How does a small helical protein grip a surface of strands and loops, where greasy side chains lie beside polar backbone groups? Covering the former is favorable, but covering the latter takes away their hydrogen bonds to water. That is the problem posed by our target, a cyclic nucleotide-binding domain-containing protein from Roseobacteraceae.

The target sequence: MPNDSFKDFATSLYSPAERIEEIIPDDLTDLAHVTRALNVSVAGTVRVITAGGDESDVFIAAGVPFPLRVTRVLATGTSATGIRGLY

The starting minibinder, of 91 residues: SKDEKKVDRLVKEGLKNSKVLSKEAKQEIRDLWNLIKASPKYKAQVAAMFKEMAKGVSPNDLNAQRTLALQAVLAVAMKNGLMDKLAKMKQ

Computed backbone of the complex, before any changes:
């Protein structure tokens, strides 16, 4: 798991992202990096495994970065499209 | 207003029940919401934003409703520079 010194720091949720990457949902593969937030082009449910190890669903509105620290975005259970990770 | 009271309830429930938000994210959103609630203007903007976001989402889908309320807070905060304001207040 990548080292993320911002994980425990009480800073702005919207500190400038250093990278934005498209996420292709995949039930079996972790993301290369832990996200700082997710954004979606089309609103819907995103099923994730969080950095804390929890697997859960979240409904995400389009165009508003949501502060999620996730290690995997699952294909099963995800209906949102155009998913992007912010790092 | 009744819409504003609904949003306040949903924000509190979303922060309490979220399995996906970190402790740090929950605290930041809570601090932003407290800042917003001190302003009738921003509080009204959050209620309007939530109503728009929730169009087409079943009112019985409580997880979606709660999460959308949190996103309305974040959207209004971003629009009005409240993250920066909050950060300066904490320095």
């Amino acid at each position: 798991m990548p080292n993320d010194s911002f994980k425990d720091f009480a800073t702005s949720l919207y500190s400038p992202a250093e990278r934005i990457e498209e996420i292709i949902p995949d039930d079996l593969t972790d993301l290369a990096h832990v996200t700082r937030a997710l954004n979606v082009s089309v609103a819907g449910t995103v099923r994730v495994i969080t950095a804390g190890g929890d697997e859960s669903d979240v409904f995400i509105a389009a165009g508003v970065p949501f502060p999620l620290r996730v290690t995997r975005v699952l294909a099963t259970g995800t209906s949102a499209t155009g998913i992007r990770g912010l790092y | 207003s009744k819409d504003e009271k609904k949003v306040d309830r949903l924000v509190k429930e979303g922060l309490k029940n979220s399995k996906v938000l970190s402790k740090e994210a929950k605290q930041e959103i809570r601090d932003l919401w407290n800042l917003i609630k001190a302003s009738p203007k921003y509080k009204a903007q959050v209620a309007a934003m939530f109503k728009e976001m929730a169009k087409g989402v079943s009112p019985n889908d409580l997880n979606a409703q709660r999460t959308l309320a949190l996103q309305a807070v974040l959207a209004v905060a971003m629009k009005n520079g409240l993250m920066d304001k909050l950060a300066k207040m904490k320095q």

All structures and binding effects here are computed, and none has been tested at the bench.

At the start, the binder's fourth helix lies across the target from Val58 to Pro67, with neighboring loops and helices touching around it. Each candidate is built from the baseline, the best design so far, and compared with it.

Q: Is the Q71E variant predicted to be a stronger binder?

A: No, it is predicted to be weaker, and the baseline stays. Binder Gln71, on helix 4, hydrogen-bonds to the backbone of target Phe59 and Ala61. Glutamate keeps the bond to Ala61 but loses the bond to Phe59. An amide can both donate and accept hydrogen bonds, whereas a carboxylate only accepts, so the likely costs are a missing donor and a charge among nonpolar groups.

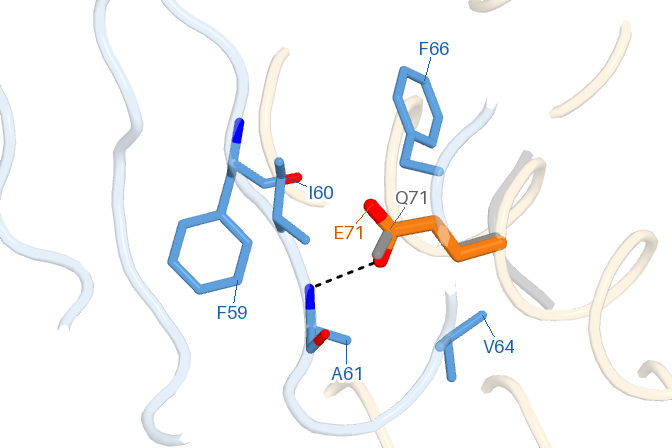
Q71E, with the old side chain in gray, the new one in orange, and target residues including Phe59, Ala61 and Phe66 in blue. Each close-up shows one of several predicted models, with close polar atoms joined by dashes; a bond that most other predictions lack is treated as absent in the text.

Q: Before A25V goes on the order sheet, is it expected to hurt binding?

A: No, it helps in the model, and Val25 enters the baseline. On binder helix 2, alanine rests against target Pro67, while valine reaches target Leu13 as well. Elsewhere, binder Met53 gains target Val64 and binder Leu21 lets go of Pro67. The branched side chain probably fills nonpolar space that alanine leaves open.

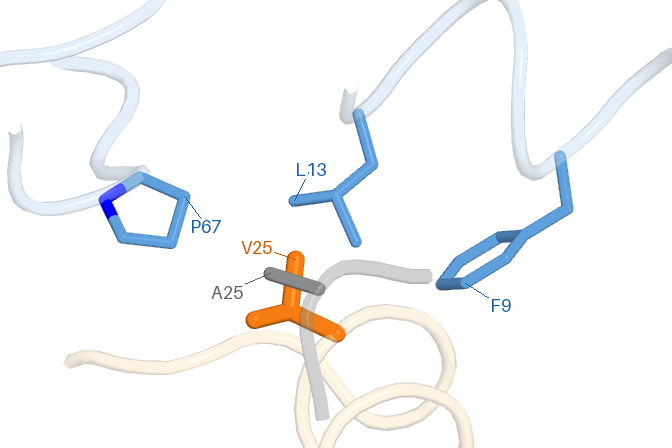
A25V beside target Phe9, Leu13 and Pro67.

Q: Does M78R/M83V/K85L undermine what the baseline does well?

A: No, it builds on it, with stronger predicted binding, and all three mutations carry forward. On binder helix 4, Arg78 keeps methionine's contact with target Pro65 and adds a hydrogen bond to its backbone. On helix 5, Val83 touches target Leu13 and Tyr14, where methionine touches only Tyr14. Binder position 85 has no lasting contact either way. The new bond and packing are plausible contributors, but this candidate cannot separate them.

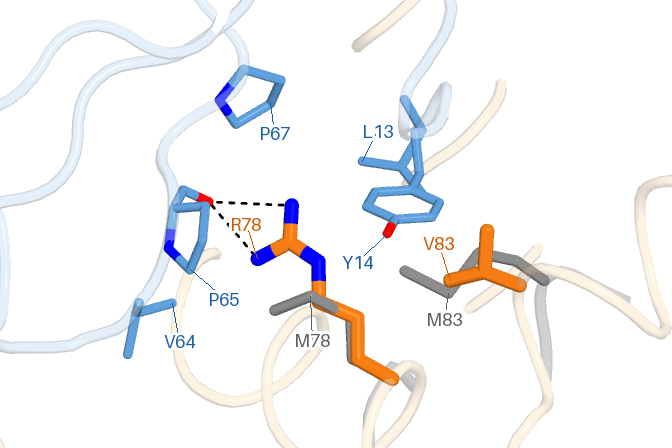
M78R and M83V with target Leu13, Tyr14 and Pro65.

Q: Does E28D/I29N/L68I make a stronger binder in the model?

A: No, it is predicted to bind about as well, so the baseline is unchanged. On binder helix 2, Asp28 loses glutamate's hydrogen bond to the target Leu13 backbone, and Asn29 gives up a faint contact with that leucine. On helix 4, Ile68 keeps target Phe59 but loses Ala61. Meanwhile binder Thr67 gains a hydrogen bond to the Phe59 backbone, so gains and losses may cancel.

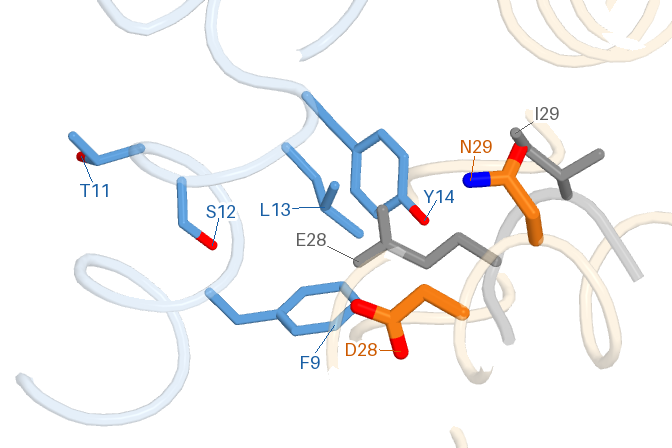
E28D and I29N near target Phe9, Ser12 and Leu13.

Q: Suppose we order L74A: should we expect binding to suffer?

A: Yes, predicted binding suffers greatly, and leucine stays. Binder Leu74 extends from helix 4 to target Leu13 and Pro67, bridging separate loops, and alanine holds neither. Binder Arg78 also loses its packing and hydrogen bond at target Pro65. Removing this hydrophobic bulk appears to leave a gap and loosen the next turn of the helix from the target.

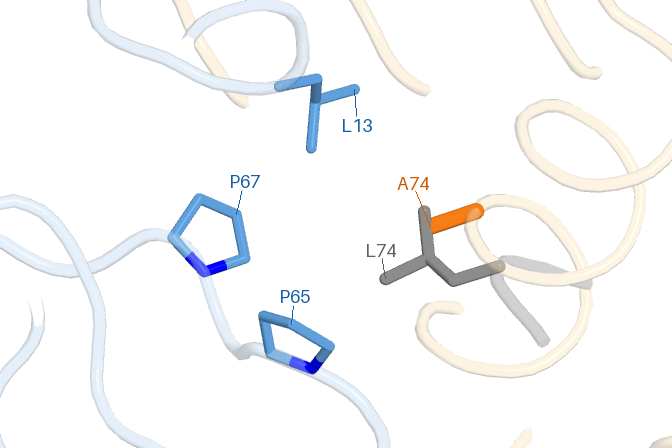
L74A opposite target Leu13, Pro65 and Pro67.

Q: Does S22R/E28R/A75L undermine the baseline's modeled grip?

A: Yes, severely, and we set it aside. In a binder loop, Ser22 only grazes target Thr11, whereas Arg22 lies against target Arg69, bringing positive charges together. Binder Arg28 trades target Ser12 and Leu13 for Tyr14, and Leu75 on helix 4 makes less contact with target Val64 than alanine does. Binder Arg78 loses its hydrogen bond too. Repulsion is a reasonable suspect, though the blame may be shared.

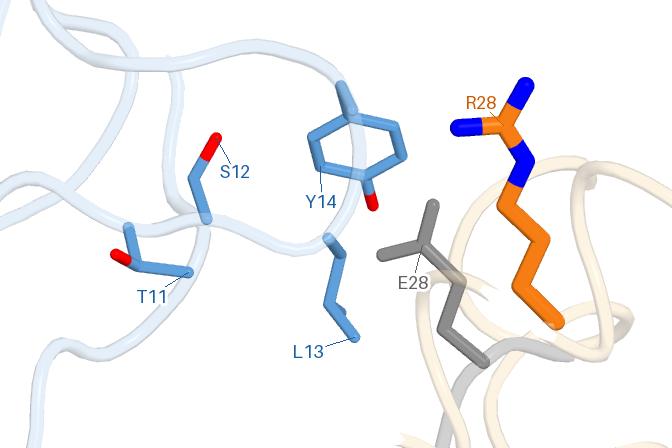
E28R, from this triple mutation, near target Ser12, Leu13 and Tyr14.

Q: Is Q71M expected to bind more strongly?

A: No, predicted binding is weaker, so we keep glutamine. Methionine preserves the packing against target Ile60, Val64 and Phe66 and adds Ala61, but it cannot replace the hydrogen bonds to the Phe59 and Ala61 backbone. Together with Q71E, this suggests that the site favors a neutral polar group despite its greasy surroundings.

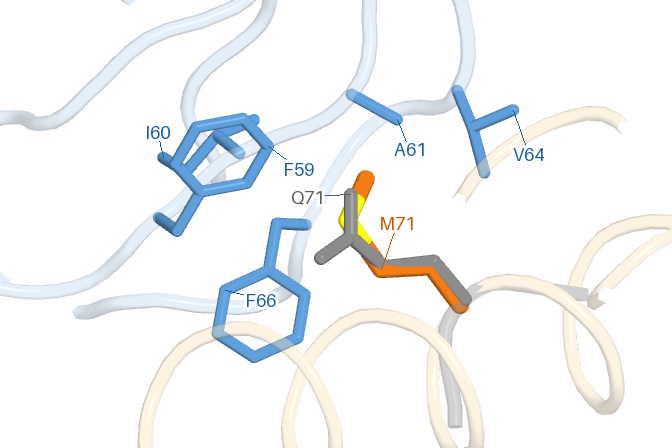
Q71M among target Phe59, Ile60, Ala61, Val64 and Phe66.

Q: Before we order E28R on its own, does the model say it hurts?

A: Yes, predicted binding suffers, and Glu28 remains. This binder glutamate touches target Ser12 and Leu13 and bonds to the Leu13 backbone. Arginine instead lies against Leu13 and Tyr14 and hydrogen-bonds to the tyrosine, while binder Val20 loses target Phe66. The contacts alone do not settle why this exchange is unfavorable; arginine's length or positive charge may suit the loop poorly.

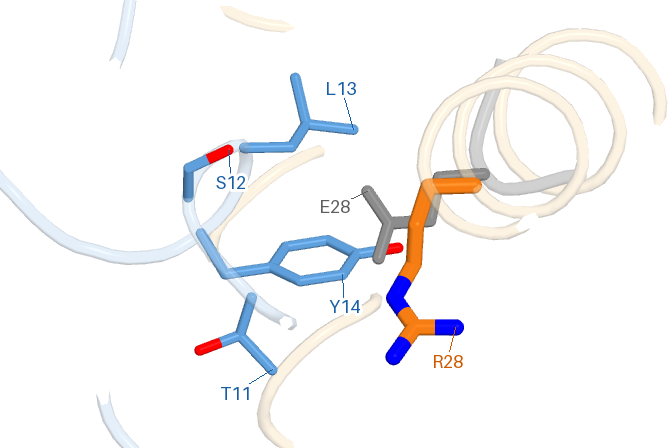
E28R alongside target Thr11, Ser12, Leu13 and Tyr14.

Q: Does R78H erode what the baseline achieves?

A: Yes, computed binding weakens, and arginine stays. Binder Arg78 lies against target Pro65 and bonds to its backbone, whereas histidine makes no consistent contact. Proline's backbone offers a carbonyl acceptor, and arginine presumably has the reach to deliver a donor there that the shorter ring lacks.

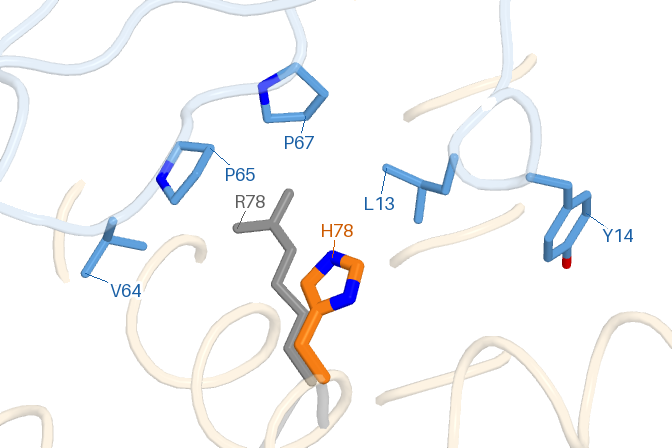
R78H near target Val64, Pro65 and Pro67.

Q: Is A75M/R78S/V83L a stronger binder by prediction?

A: No, it is predicted to be far weaker and is dropped. Binder Met75 still touches target Val64, and binder Leu83 still touches target Leu13 and Tyr14, but Ser78 loses arginine's hold on target Pro65. The whole binder also shifts on the target. Losing arginine probably contributes, as R78H suggests, and the larger side chains at 75 and 83 may add to the displacement.

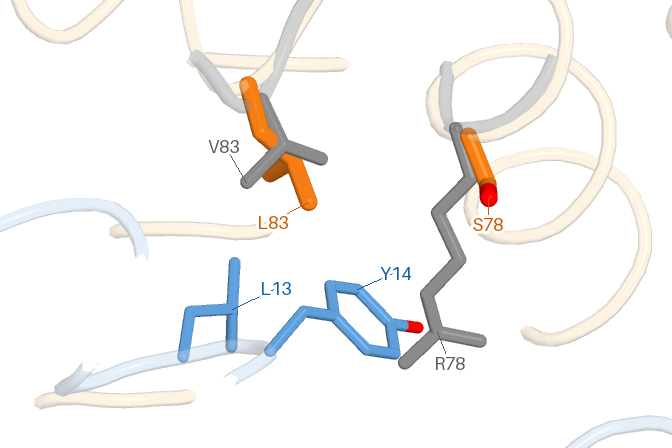
V83L and R78S with target Leu13 and Tyr14, the old binder superimposed on the new pose.

Q: If V57W/A64L/L74I goes on the order sheet, do we expect it to cost us binding?

A: Yes, the predicted loss is large, and the baseline stands. Binder Val57, in a loop, and Ala64, on helix 4, normally sit against target Phe59, while binder Leu74 spans target Leu13 and Pro67. The variant cannot be placed reliably, so its contacts are unknown. Crowding around Phe59 and altered branching at 74 are both possible causes.

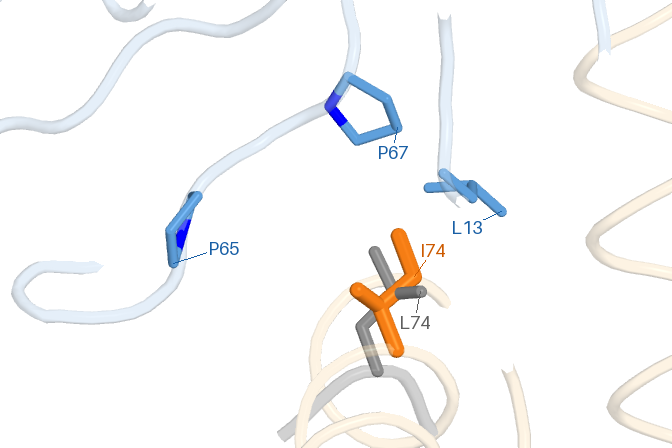
L74I with target Leu13, Pro65 and Pro67.

Q: Does E28L/T67R/R78E undercut the baseline's interface?

A: Yes, predicted binding is far poorer, and nothing carries forward. No trustworthy bound arrangement emerges, so we reason from the old contacts. Leucine cannot make binder Glu28's hydrogen bond to target Leu13, and glutamate cannot donate to target Pro65 as binder Arg78 does. Arginine also brings bulk and charge where Thr67, on binder helix 4, meets target Val58 and Phe66. Their separate effects are unresolved here.

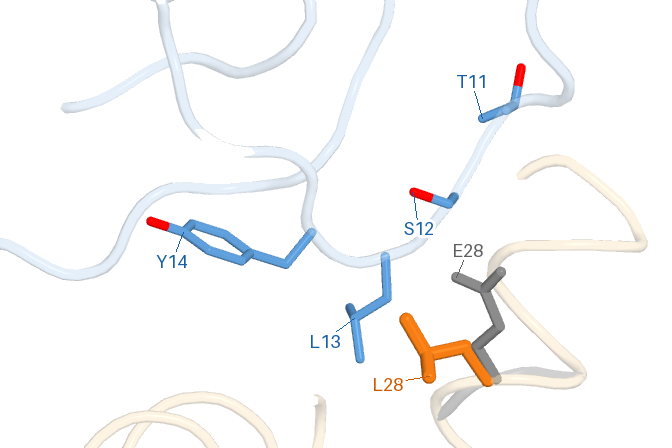
E28L near target Ser12, Leu13 and Tyr14, the variant superimposed on the earlier design's pose.

Q: Does L21A/L32V/A64G bind more tightly in the model?

A: No, it is predicted to bind far more weakly, so we keep the baseline. There, binder loop residue Leu21 contacts the target around Phe66, Leu32 on helix 2 brushes target Leu13, and binder Ala64 meets target Phe59. With all three shortened, the model finds no convincing way to dock the binder. Lost hydrophobic packing could explain this, and glycine may also destabilize helix 4.

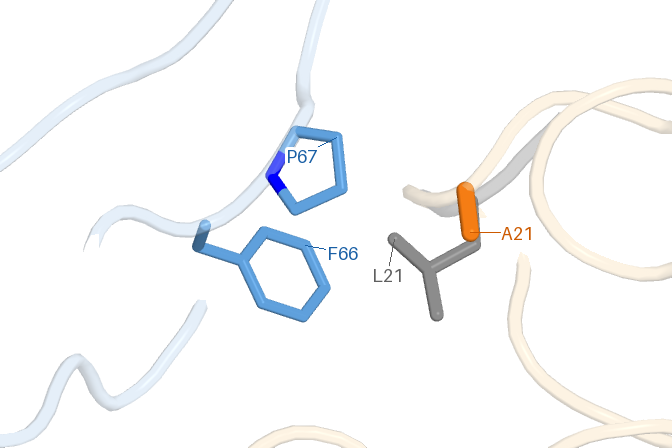
L21A beside target Phe66 and Pro67.

Q: Before ordering T67S, should we expect it to harm binding?

A: No, it is predicted to help, and Ser67 joins the baseline. Binder Thr67 rests on target Val58 and Phe66, whereas serine lies against target Phe59 and hydrogen-bonds to its backbone. Threonine makes such a bond in the E28D/I29N/L68I candidate, so its methyl group does not forbid it, but removing the methyl may let the hydroxyl settle there more easily.

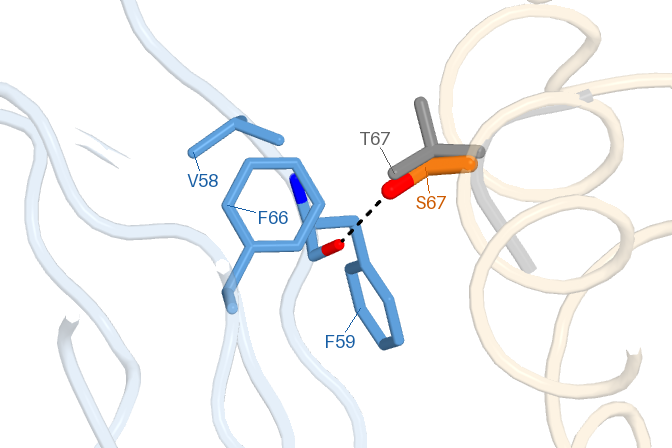
T67S with target Val58, Phe59 and Phe66.

Q: Does S67R undermine what this baseline does well?

A: Yes, predicted binding falls sharply, and serine stays. Binder Ser67 tucks against target Phe59 and its backbone, while the arginine variant has no dependable placement. A long, charged side chain probably cannot fit so close to the strand. That could also account for much of the loss with E28L/T67R/R78E.

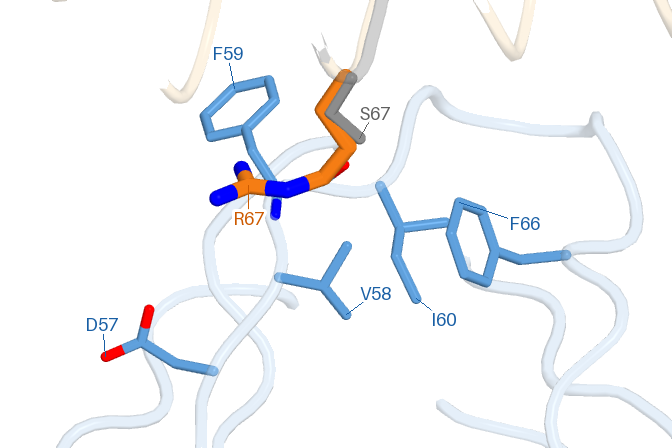
S67R near target Val58, Phe59 and Phe66, the variant superimposed on the earlier design's pose.

Q: Is the E24D variant computed to be a stronger binder?

A: No, it is expected to bind about as well, and it is not adopted. Glu24, on binder helix 2, only skims target Ala10, and the shorter aspartate has no persistent contact. The charge is preserved, and there seems to be little to lose at this edge of the interface.

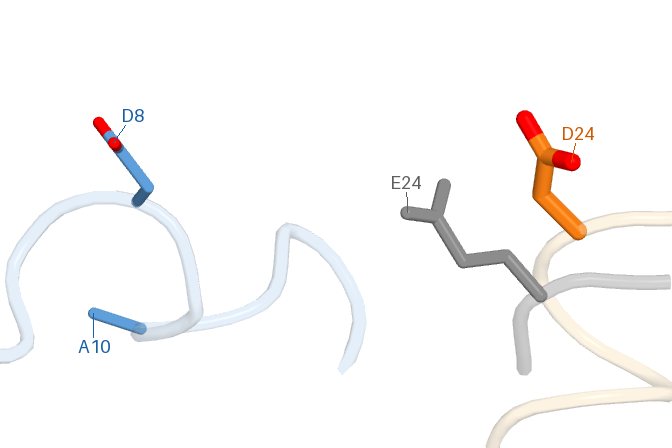
E24D near target Asp8 and Ala10.

Q: Would putting E28S on the order sheet hurt predicted binding?

A: No, it is essentially neutral in the model, and the baseline keeps glutamate. Serine loses the hydrogen bond to the target Leu13 backbone and only brushes target Phe9 and Leu13, while binder Val83 also slips off Leu13. The bond therefore looks dispensable, and the E28R penalty more likely reflects what arginine introduces than what glutamate provides.

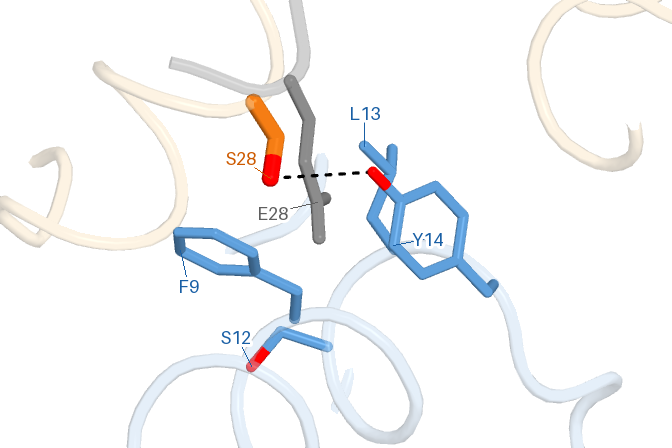
E28S beside target Phe9, Ser12, Leu13 and Tyr14.

The best design overall carries A25V/T67S/M78R/M83V/K85L. It is predicted to bind far better than the start, and its interface is modeled with confidence.

Its sequence: SKDEKKVDRLVKEGLKNSKVLSKEVKQEIRDLWNLIKASPKYKAQVAAMFKEMAKGVSPNDLNAQRSLALQAVLAVARKNGLVDLLAKMKQ

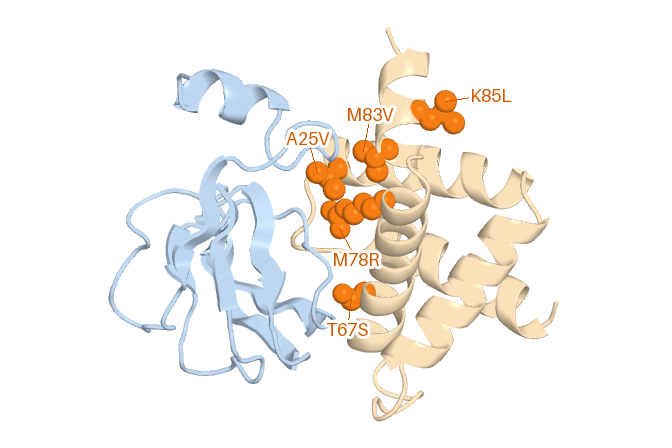
The final complex, with the target in pale blue, the binder in pale orange, and side chains that differ from the start as orange spheres.

So what does this target want? The predictions favor a binder whose helix 4 satisfies the target's backbone: a small hydroxyl at 67 for Phe59, a neutral amide at 71 for Phe59 and Ala61, and a long donor such as arginine at 78 for Pro65. They also favor fitted hydrophobic side chains, with binder Leu74 bridging target Leu13 and Pro67, and binder Val25 against Pro67. Binder Val20 and Leu21 cover target Phe66, binder Val57, Ala64 and Leu68 surround target Phe59, and binder Val83 meets target Leu13 and Tyr14, although none of these is tested alone.

The models tolerate aspartate at binder position 24 and serine at 28. They disfavor arginine at 28 or 67, glutamate or methionine at 71, alanine at 74 and histidine at 78, and they counsel caution about resizing several packing residues at once.